# Mutational analysis of a minibinder against SarZ

The surface covered by the binder was a largely helical face of the HTH-type transcriptional regulator SarZ from Eubacteriales, where aliphatic and aromatic side chains lay among charged ones. The binder had 66 residues and met this face with two helices. All structures and binding effects described here were computed, not measured.

Target sequence: MRNYYLQINEYVEKLVENIIIHDKKGLVVKGTSLSVIELLILKKLGNVQEKKMYEMIEALNIDRNSFVTYINKLQQKQYIMKRKSRKDKRVQVLSLTEKGKELTAEIVKKEKEMLYSILNDFSFNEEKAILKFLVKLDMLNKEKNRN

Starting binder: RRRRRRKLSSDERFFLMVLSYAVIKSVLRVIRDYRNGGSASEEEVKELIKEAIALLAELAELLENS

Predicted starting complex, target first:
Amino acid sequence: MRNYYLQINEYVEKLVENIIIHDKKGLVVKGTSLSVIELLILKKLGNVQEKKMYEMIEALNIDRNSFVTYINKLQQKQYIMKRKSRKDKRVQVLSLTEKGKELTAEIVKKEKEMLYSILNDFSFNEEKAILKFLVKLDMLNKEKNRN
Amino acid sequence: RRRRRRKLSSDERFFLMVLSYAVIKSVLRVIRDYRNGGSASEEEVKELIKEAIALLAELAELLENS
């Protein structure tokens, strides 16, 4: 258990610091360029009507200042809106604009196209192993949510 | 049976990074929940971690070749 945790942390550091966070090209969709984090923000908001800002920060596990920078960029492009919670004015809530919903739909479509293209190079047995793993991962996460 | 894979396009590389990030976050969530008294057995978590390491190694190879 302890050795496996260290190995996964090594890949997290590799992917987050060197590949994901520093990828300056991003994804170009509808004439705008999106980072990995911006894409994840949009997708997560696409599944709900609204979400509290601190919940988004916790779910993405990034520092608050970086998150605010991403949110300000998305808000400036009019993909998201930010308002104060009616219950607690100190809490900010995020949601997609109509423009943001349209962009998110295009992102999901392109995501499927690219993932199918990548999987096309995998053998049948490799695809089965990946699917089996993803199903197991989903099941283990859902057991917590049954309460 | 592992062979060099073709070079990925810029968009393919981008979405592979998104997938990698999502897999890592989901696995770390399972590990955290297990350590905090979640319902998954030690055997289930060990199997998941072993499979995750194999997948992440494959994804890292694809990203290095693109």

Mutations are numbered on the binder. Each mutant was built from and compared with the reference, the best design up to that point, initially the starting binder.

## S39->P

Loop residue S39 formed a hydrogen bond with target E143. With proline engineered in its place, the binder was predicted to be an essentially unchanged partner, and the reference was kept. P39 only grazed target K144, suggesting that the lost bond had contributed little.

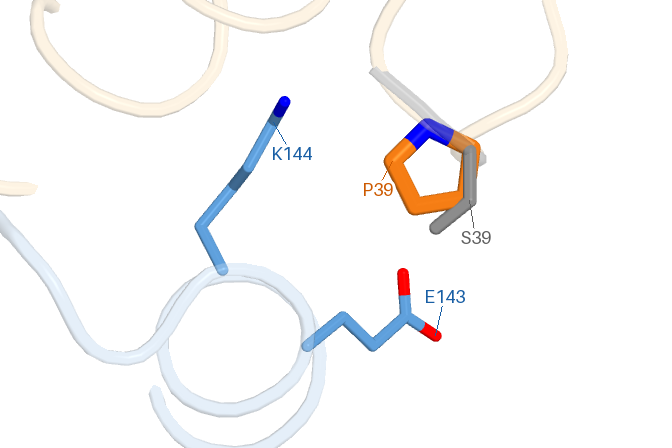
S39->P beside target E143 and K144, with the old side chain gray, the new one orange and target residues blue, as in all close-ups. Here and below, any dashes link polar atoms that lie close in one sampled model; a bond that most other predictions lack is treated as absent in the text.

## F15->Y + L56->F

F15, in helix 1, lay against target L27, L39, K110, E111 and M114, while L56, in helix 2, touched target Y11. Predicted affinity declined, and the pair was discarded. No reliable bound structure emerged. A buried hydroxyl at 15 or crowding at 56 could have been responsible.

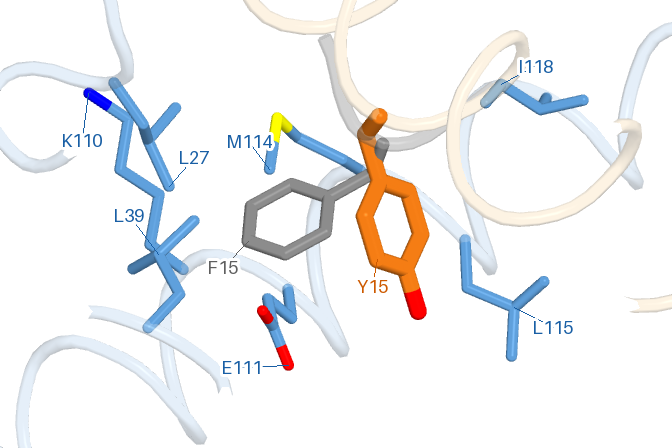
F15->Y among target L27, L39, K110, E111, M114, L115 and I118.

## Y21->L

Y21, in helix 1, contacted target V16, I20, I37 and L40 and hydrogen-bonded to the backbone of target L60. The leucine mutant was predicted to hold the target more weakly and was rejected. Its placement was uncertain, but leucine probably could neither fill the ring's space nor replace the hydrogen bond.

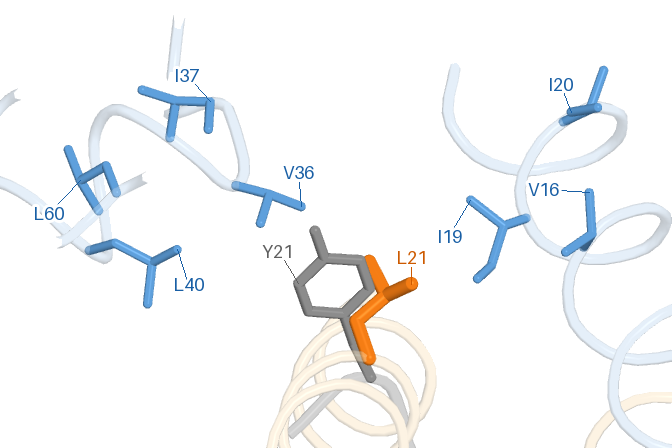
Y21->L with target V16, I20, I37, L40 and L60.

## A52->D

A52, in helix 2, rested against target F133. Once aspartate was introduced, the modelled interaction was severely undermined, and the mutation was dropped. No dependable complex was obtained, plausibly because a carboxylate pressed against an aromatic ring loses water without gaining a polar partner.

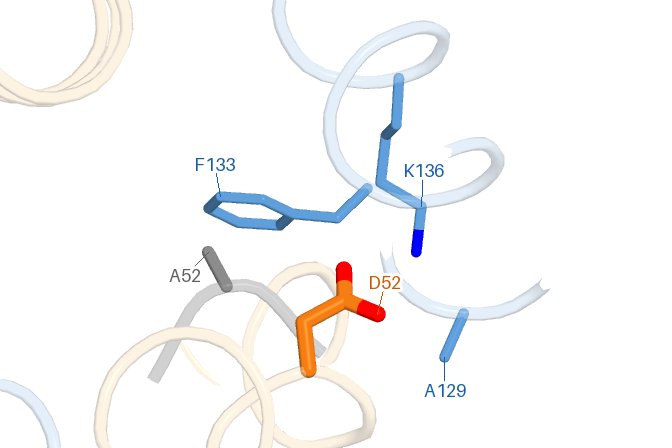
A52->D near target A129, F133 and K136.

## F15->E + S20->P

F15 occupied the patch between target L27, L39 and M114, whereas S20, also in helix 1, scarcely reached target L15. Computationally, this mutant bound far less favorably than the reference and was set aside. It had no well-defined binding mode. Charge on a nonpolar patch and proline within a helix were both plausible causes.

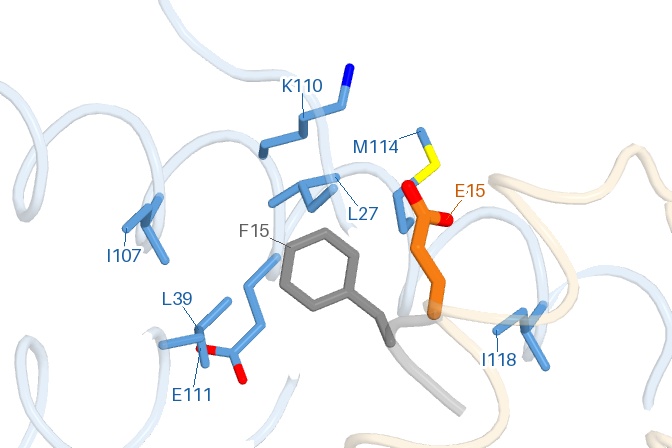
F15->E, laid onto the earlier design's pose, near target L27, L39, K110 and M114.

## A57->L

A57, in helix 2, made marginal contact with target Y11. With leucine there, the binder was predicted to be a looser partner and was not retained. The complex could not be modelled reliably; there may have been too little room for a larger side chain.

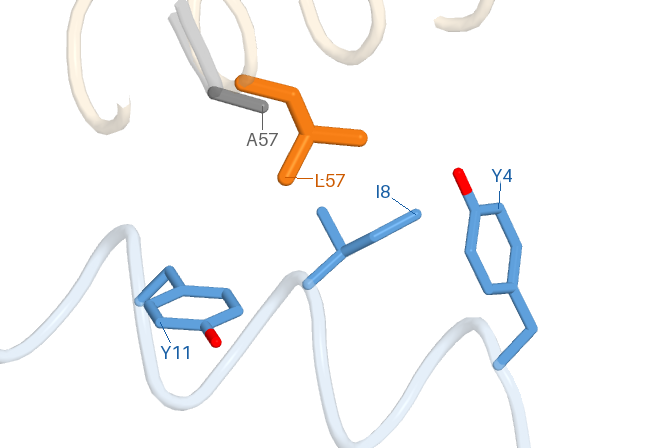
A57->L near target Y4, I8 and Y11.

## F14->K

F14, in helix 1, nestled against target G26, L27, S35, V36 and L39. Predicted affinity fell steeply with lysine, leaving the reference in place. No convincing bound arrangement was found. A flexible, charged chain was presumably a poor substitute for a flat ring on this mostly nonpolar surface.

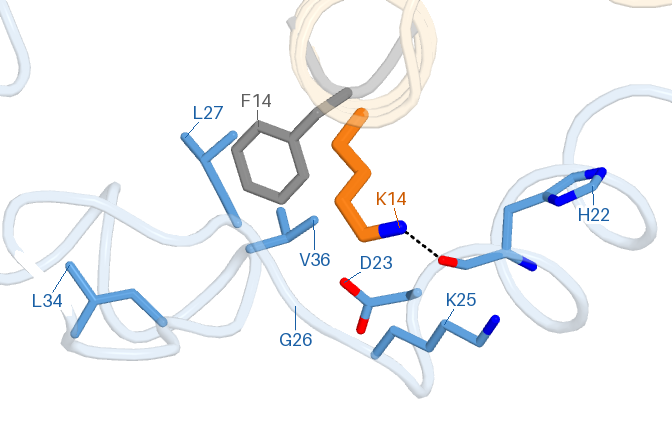
F14->K near target D23, G26, L27, L34 and V36.

## K25->Q

K25, in helix 1, brushed target A59, L60 and N61. The glutamine mutant was expected to hold the target more tightly and became the reference. Q25 itself only skimmed target L60 and N61, although binder V18 now reached target L40 and binder R35 reached target Y5. A neutral amide may have suited this uncharged edge, but the local contacts did not explain the gain.

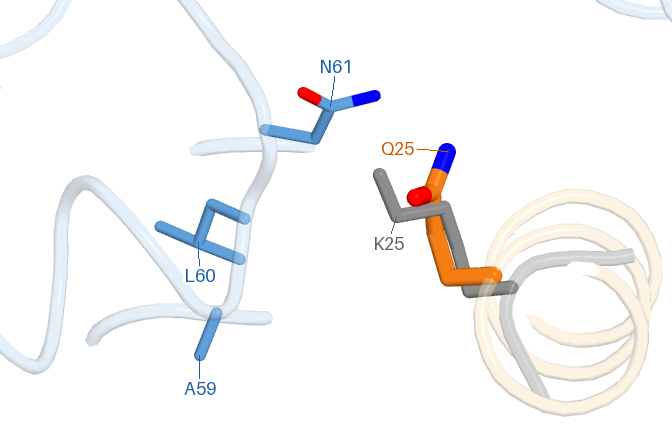
K25->Q beside target A59, L60 and N61.

## I24->S

I24, in helix 1, leaned on target V12 and L15. After the change to serine, the modelled interaction was roughly preserved, and isoleucine was kept. S24 hardly reached either partner, but binder L28 moved against target V12, perhaps compensating.

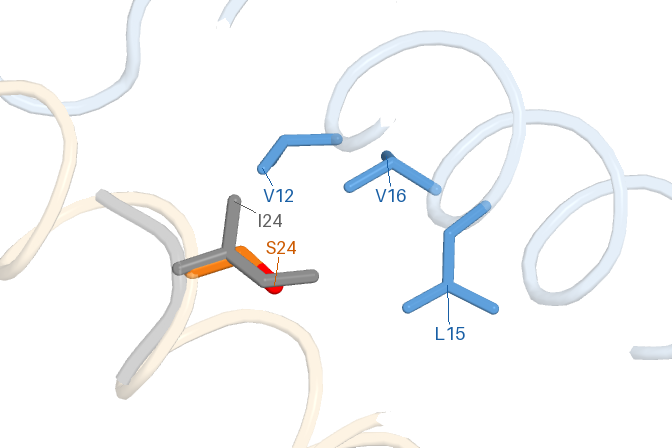
I24->S with target V12, L15 and V16.

## R13->Y

R13, in helix 1, lightly touched target N18 and H22. The tyrosine mutant was computed to bind less favorably than the reference and was discarded. Y13 lay against target H22 and hydrogen-bonded to it, and binder L28 met target V12. However, binder L16 lost target I118 and binder L48 lost target K136, so the new contacts may have come at the expense of the wider fit.

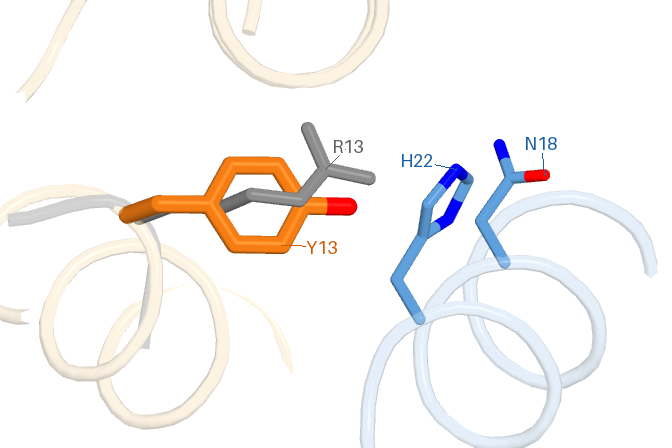
R13->Y beside target N18 and H22.

## V23->I + S26->Q

In helix 1, V23 contacted target F133 and S26 contacted target L137. Together, the mutations made the binder a tighter predicted partner, and both entered the reference. I23 additionally reached target L134, while Q26 kept its contact and gained a hydrogen bond to target N141. Elsewhere, binder I24 met target V16 and binder E64 paired with target K14, though binder I49 lost target I8. The longer side chains probably fitted this helix better, but their contributions could not be separated.

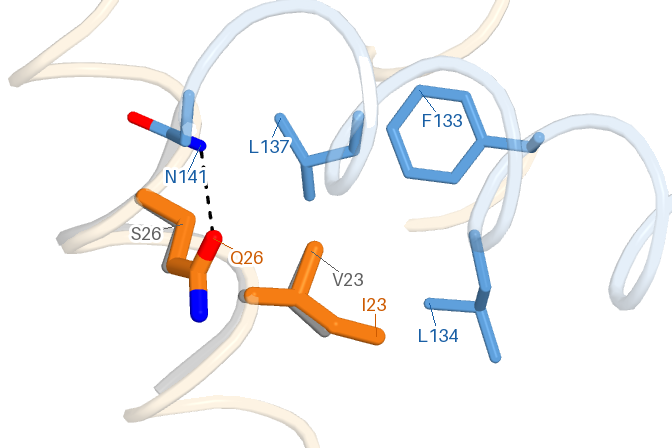
V23->I + S26->Q against target F133, L134, L137 and N141.

## R13->A

In the current reference, R13 made only slight contact with target I19. Predicted affinity decreased with alanine, so arginine stayed. A13 grazed target H22, while binder M17 and Y21 shifted toward target L15, the former losing target I20 and D23 and the latter target V16. Since both tyrosine and alanine fared worse, arginine's charge or reach may have helped to position helix 1.

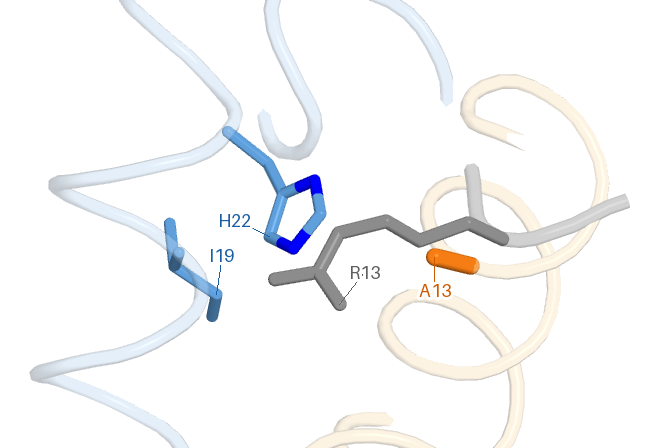
R13->A near target I19 and H22.

## Y21->E + L56->F

Y21 sat among target V16, I20, I37 and L40, bonded to the target L60 backbone, while L56 touched target Y11 and L15. The mutant was predicted to hold the target far more weakly and was rejected. No trustworthy structure resulted. Burying glutamate in the tyrosine's nonpolar pocket was a likely cause, although L56->F was never tested alone.

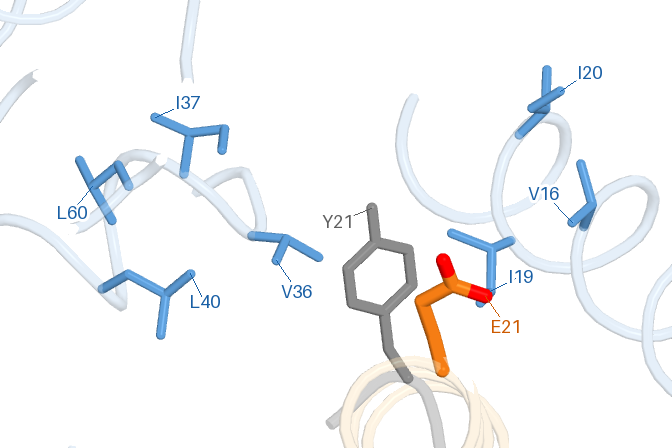
Y21->E among target V16, I20, I37, L40 and L60.

## A22->E

A22, in helix 1, had no persistent target contact. Once glutamate was introduced, the modelled interaction was strengthened, and this mutant became the reference. E22 lay against target L40 and formed a salt bridge with target K43, which apparently outweighed repulsion from nearby target E111. Binder R13 also gained a salt bridge to target D23, and binder K50 a hydrogen bond to target Y4.

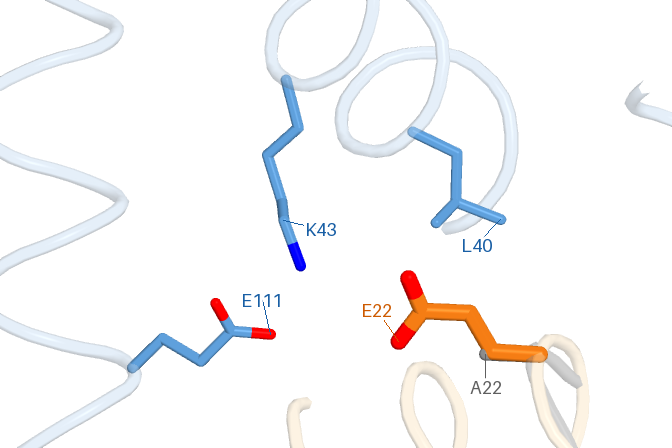
A22->E with target L40, K43 and E111.

## S39->P

By this stage, loop residue S39 only brushed target E143. Computationally, the proline mutant bound comparably to the reference and was not adopted. P39 rested against target E143, but as before, this loop position seemed to matter little.

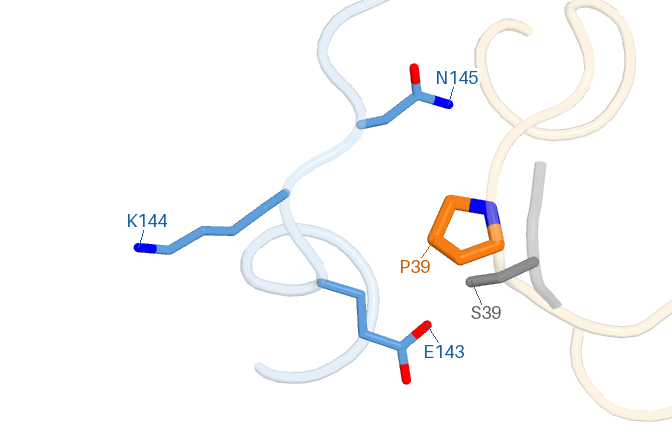
S39->P near target E143, K144 and N145.

## D11->Y

D11, in helix 1, touched target L27, K110 and M114 and formed a salt bridge with that lysine. With tyrosine in its place, the binder was predicted to be a much looser partner and was discarded. Binder Y11 kept target L27 and M114 and hydrogen-bonded to the target V28 backbone, but the salt bridge vanished. So did the links from binder R6, R13 and F14 to the target S117 backbone, D23 and L34, respectively. The charge pair had probably anchored this end of the helix.

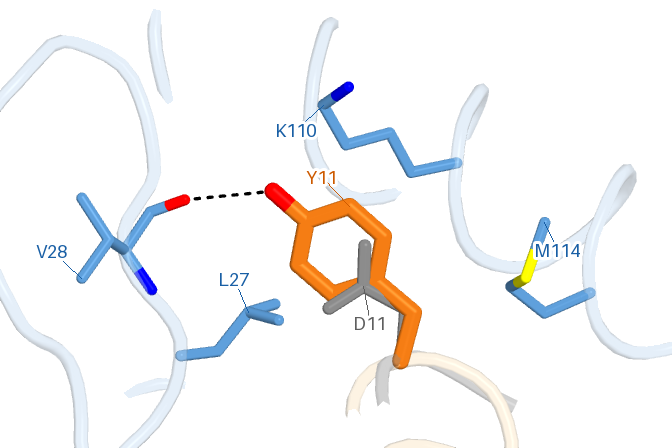
D11->Y with target L27, V28, K110 and M114.

## K50->G

K50, in helix 2, lay against target Y4 and hydrogen-bonded to it. Predicted affinity with glycine showed no clear departure from the reference, which was retained. G50 made no lasting contact and binder R5 lost target F122, while binder E47 paired with target K136. The Y4 contact therefore appeared dispensable, or was offset by the new salt bridge.

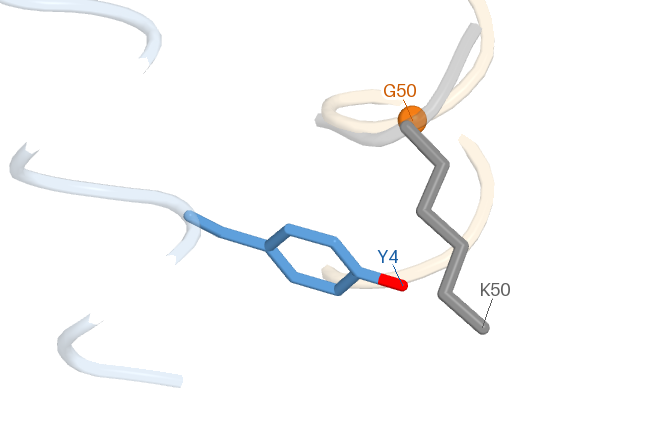
K50->G beside target Y4.

## R4->K + Q26->M

Loop residue R4 had no stable target contact, whereas Q26 touched target L137 and shared a backbone hydrogen bond with target N141. The mutant was expected to hold the target far more weakly and was rejected. K4 remained unengaged, and M26 kept both interactions while also lying against target D138 and N141. Binder R13, M17 and Y21 lost target D23, V36 and V16, respectively. Helix 1 may have shifted, but the local contacts did not explain so large a decline, and neither mutation was isolated.

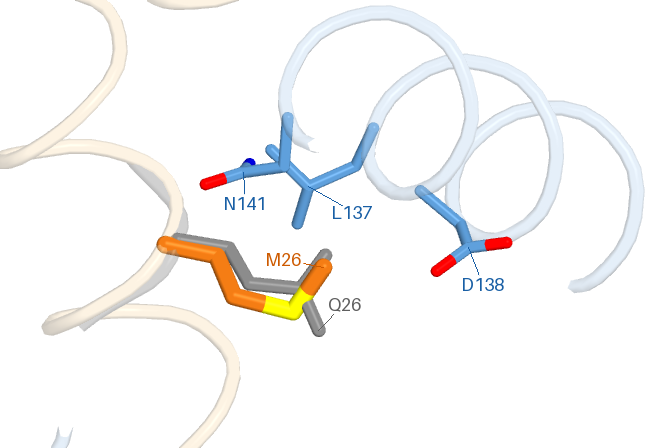
Q26->M with target L137, D138 and N141.

## The final design

The best design carried A22->E + V23->I + K25->Q + S26->Q. It was predicted to bind far better than the starting binder, with a confidently modelled interface in which binder Q25 hydrogen-bonded to target N61.

Final binder: RRRRRRKLSSDERFFLMVLSYEIIQQVLRVIRDYRNGGSASEEEVKELIKEAIALLAELAELLENS

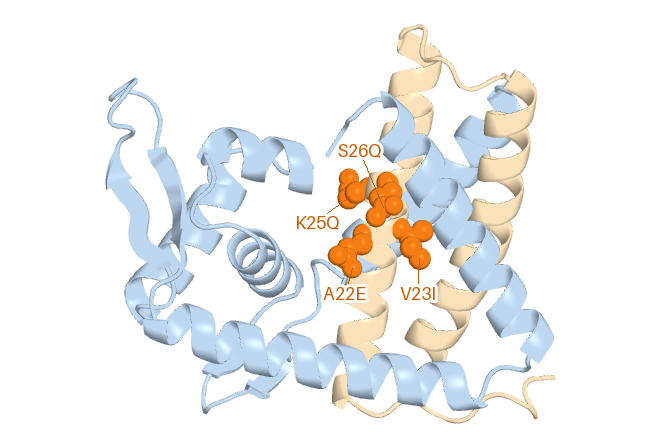
The final complex, with the target pale blue, the binder pale orange and side chains that differ from the start as orange spheres.

## What the predictions favored on SarZ

The predictions favored an aromatic core on binder helix 1: F14 against target L27, V36 and L39, Y21 reaching past target I37 and L40 to the L60 backbone, and probably F15 near target M114, although it was never mutated alone. Helix 2 was best left with small, nonpolar residues at 52 and 57, facing target F133 and Y11.

Around this core, they favored complementary charges: binder D11, R13 and E22 opposite target K110, D23 and K43. Neutral glutamine suited position 25, and I23 with Q26 suited the target helix bearing L134, L137 and N141. Positions 24, 39 and 50 tolerated the substitutions tried.

The predictions argued against placing charge on the nonpolar patches, shrinking Y21, enlarging A57 or trading the D11 salt bridge for an aromatic ring. Extra local contacts were no guarantee of better predicted binding when contacts elsewhere were lost.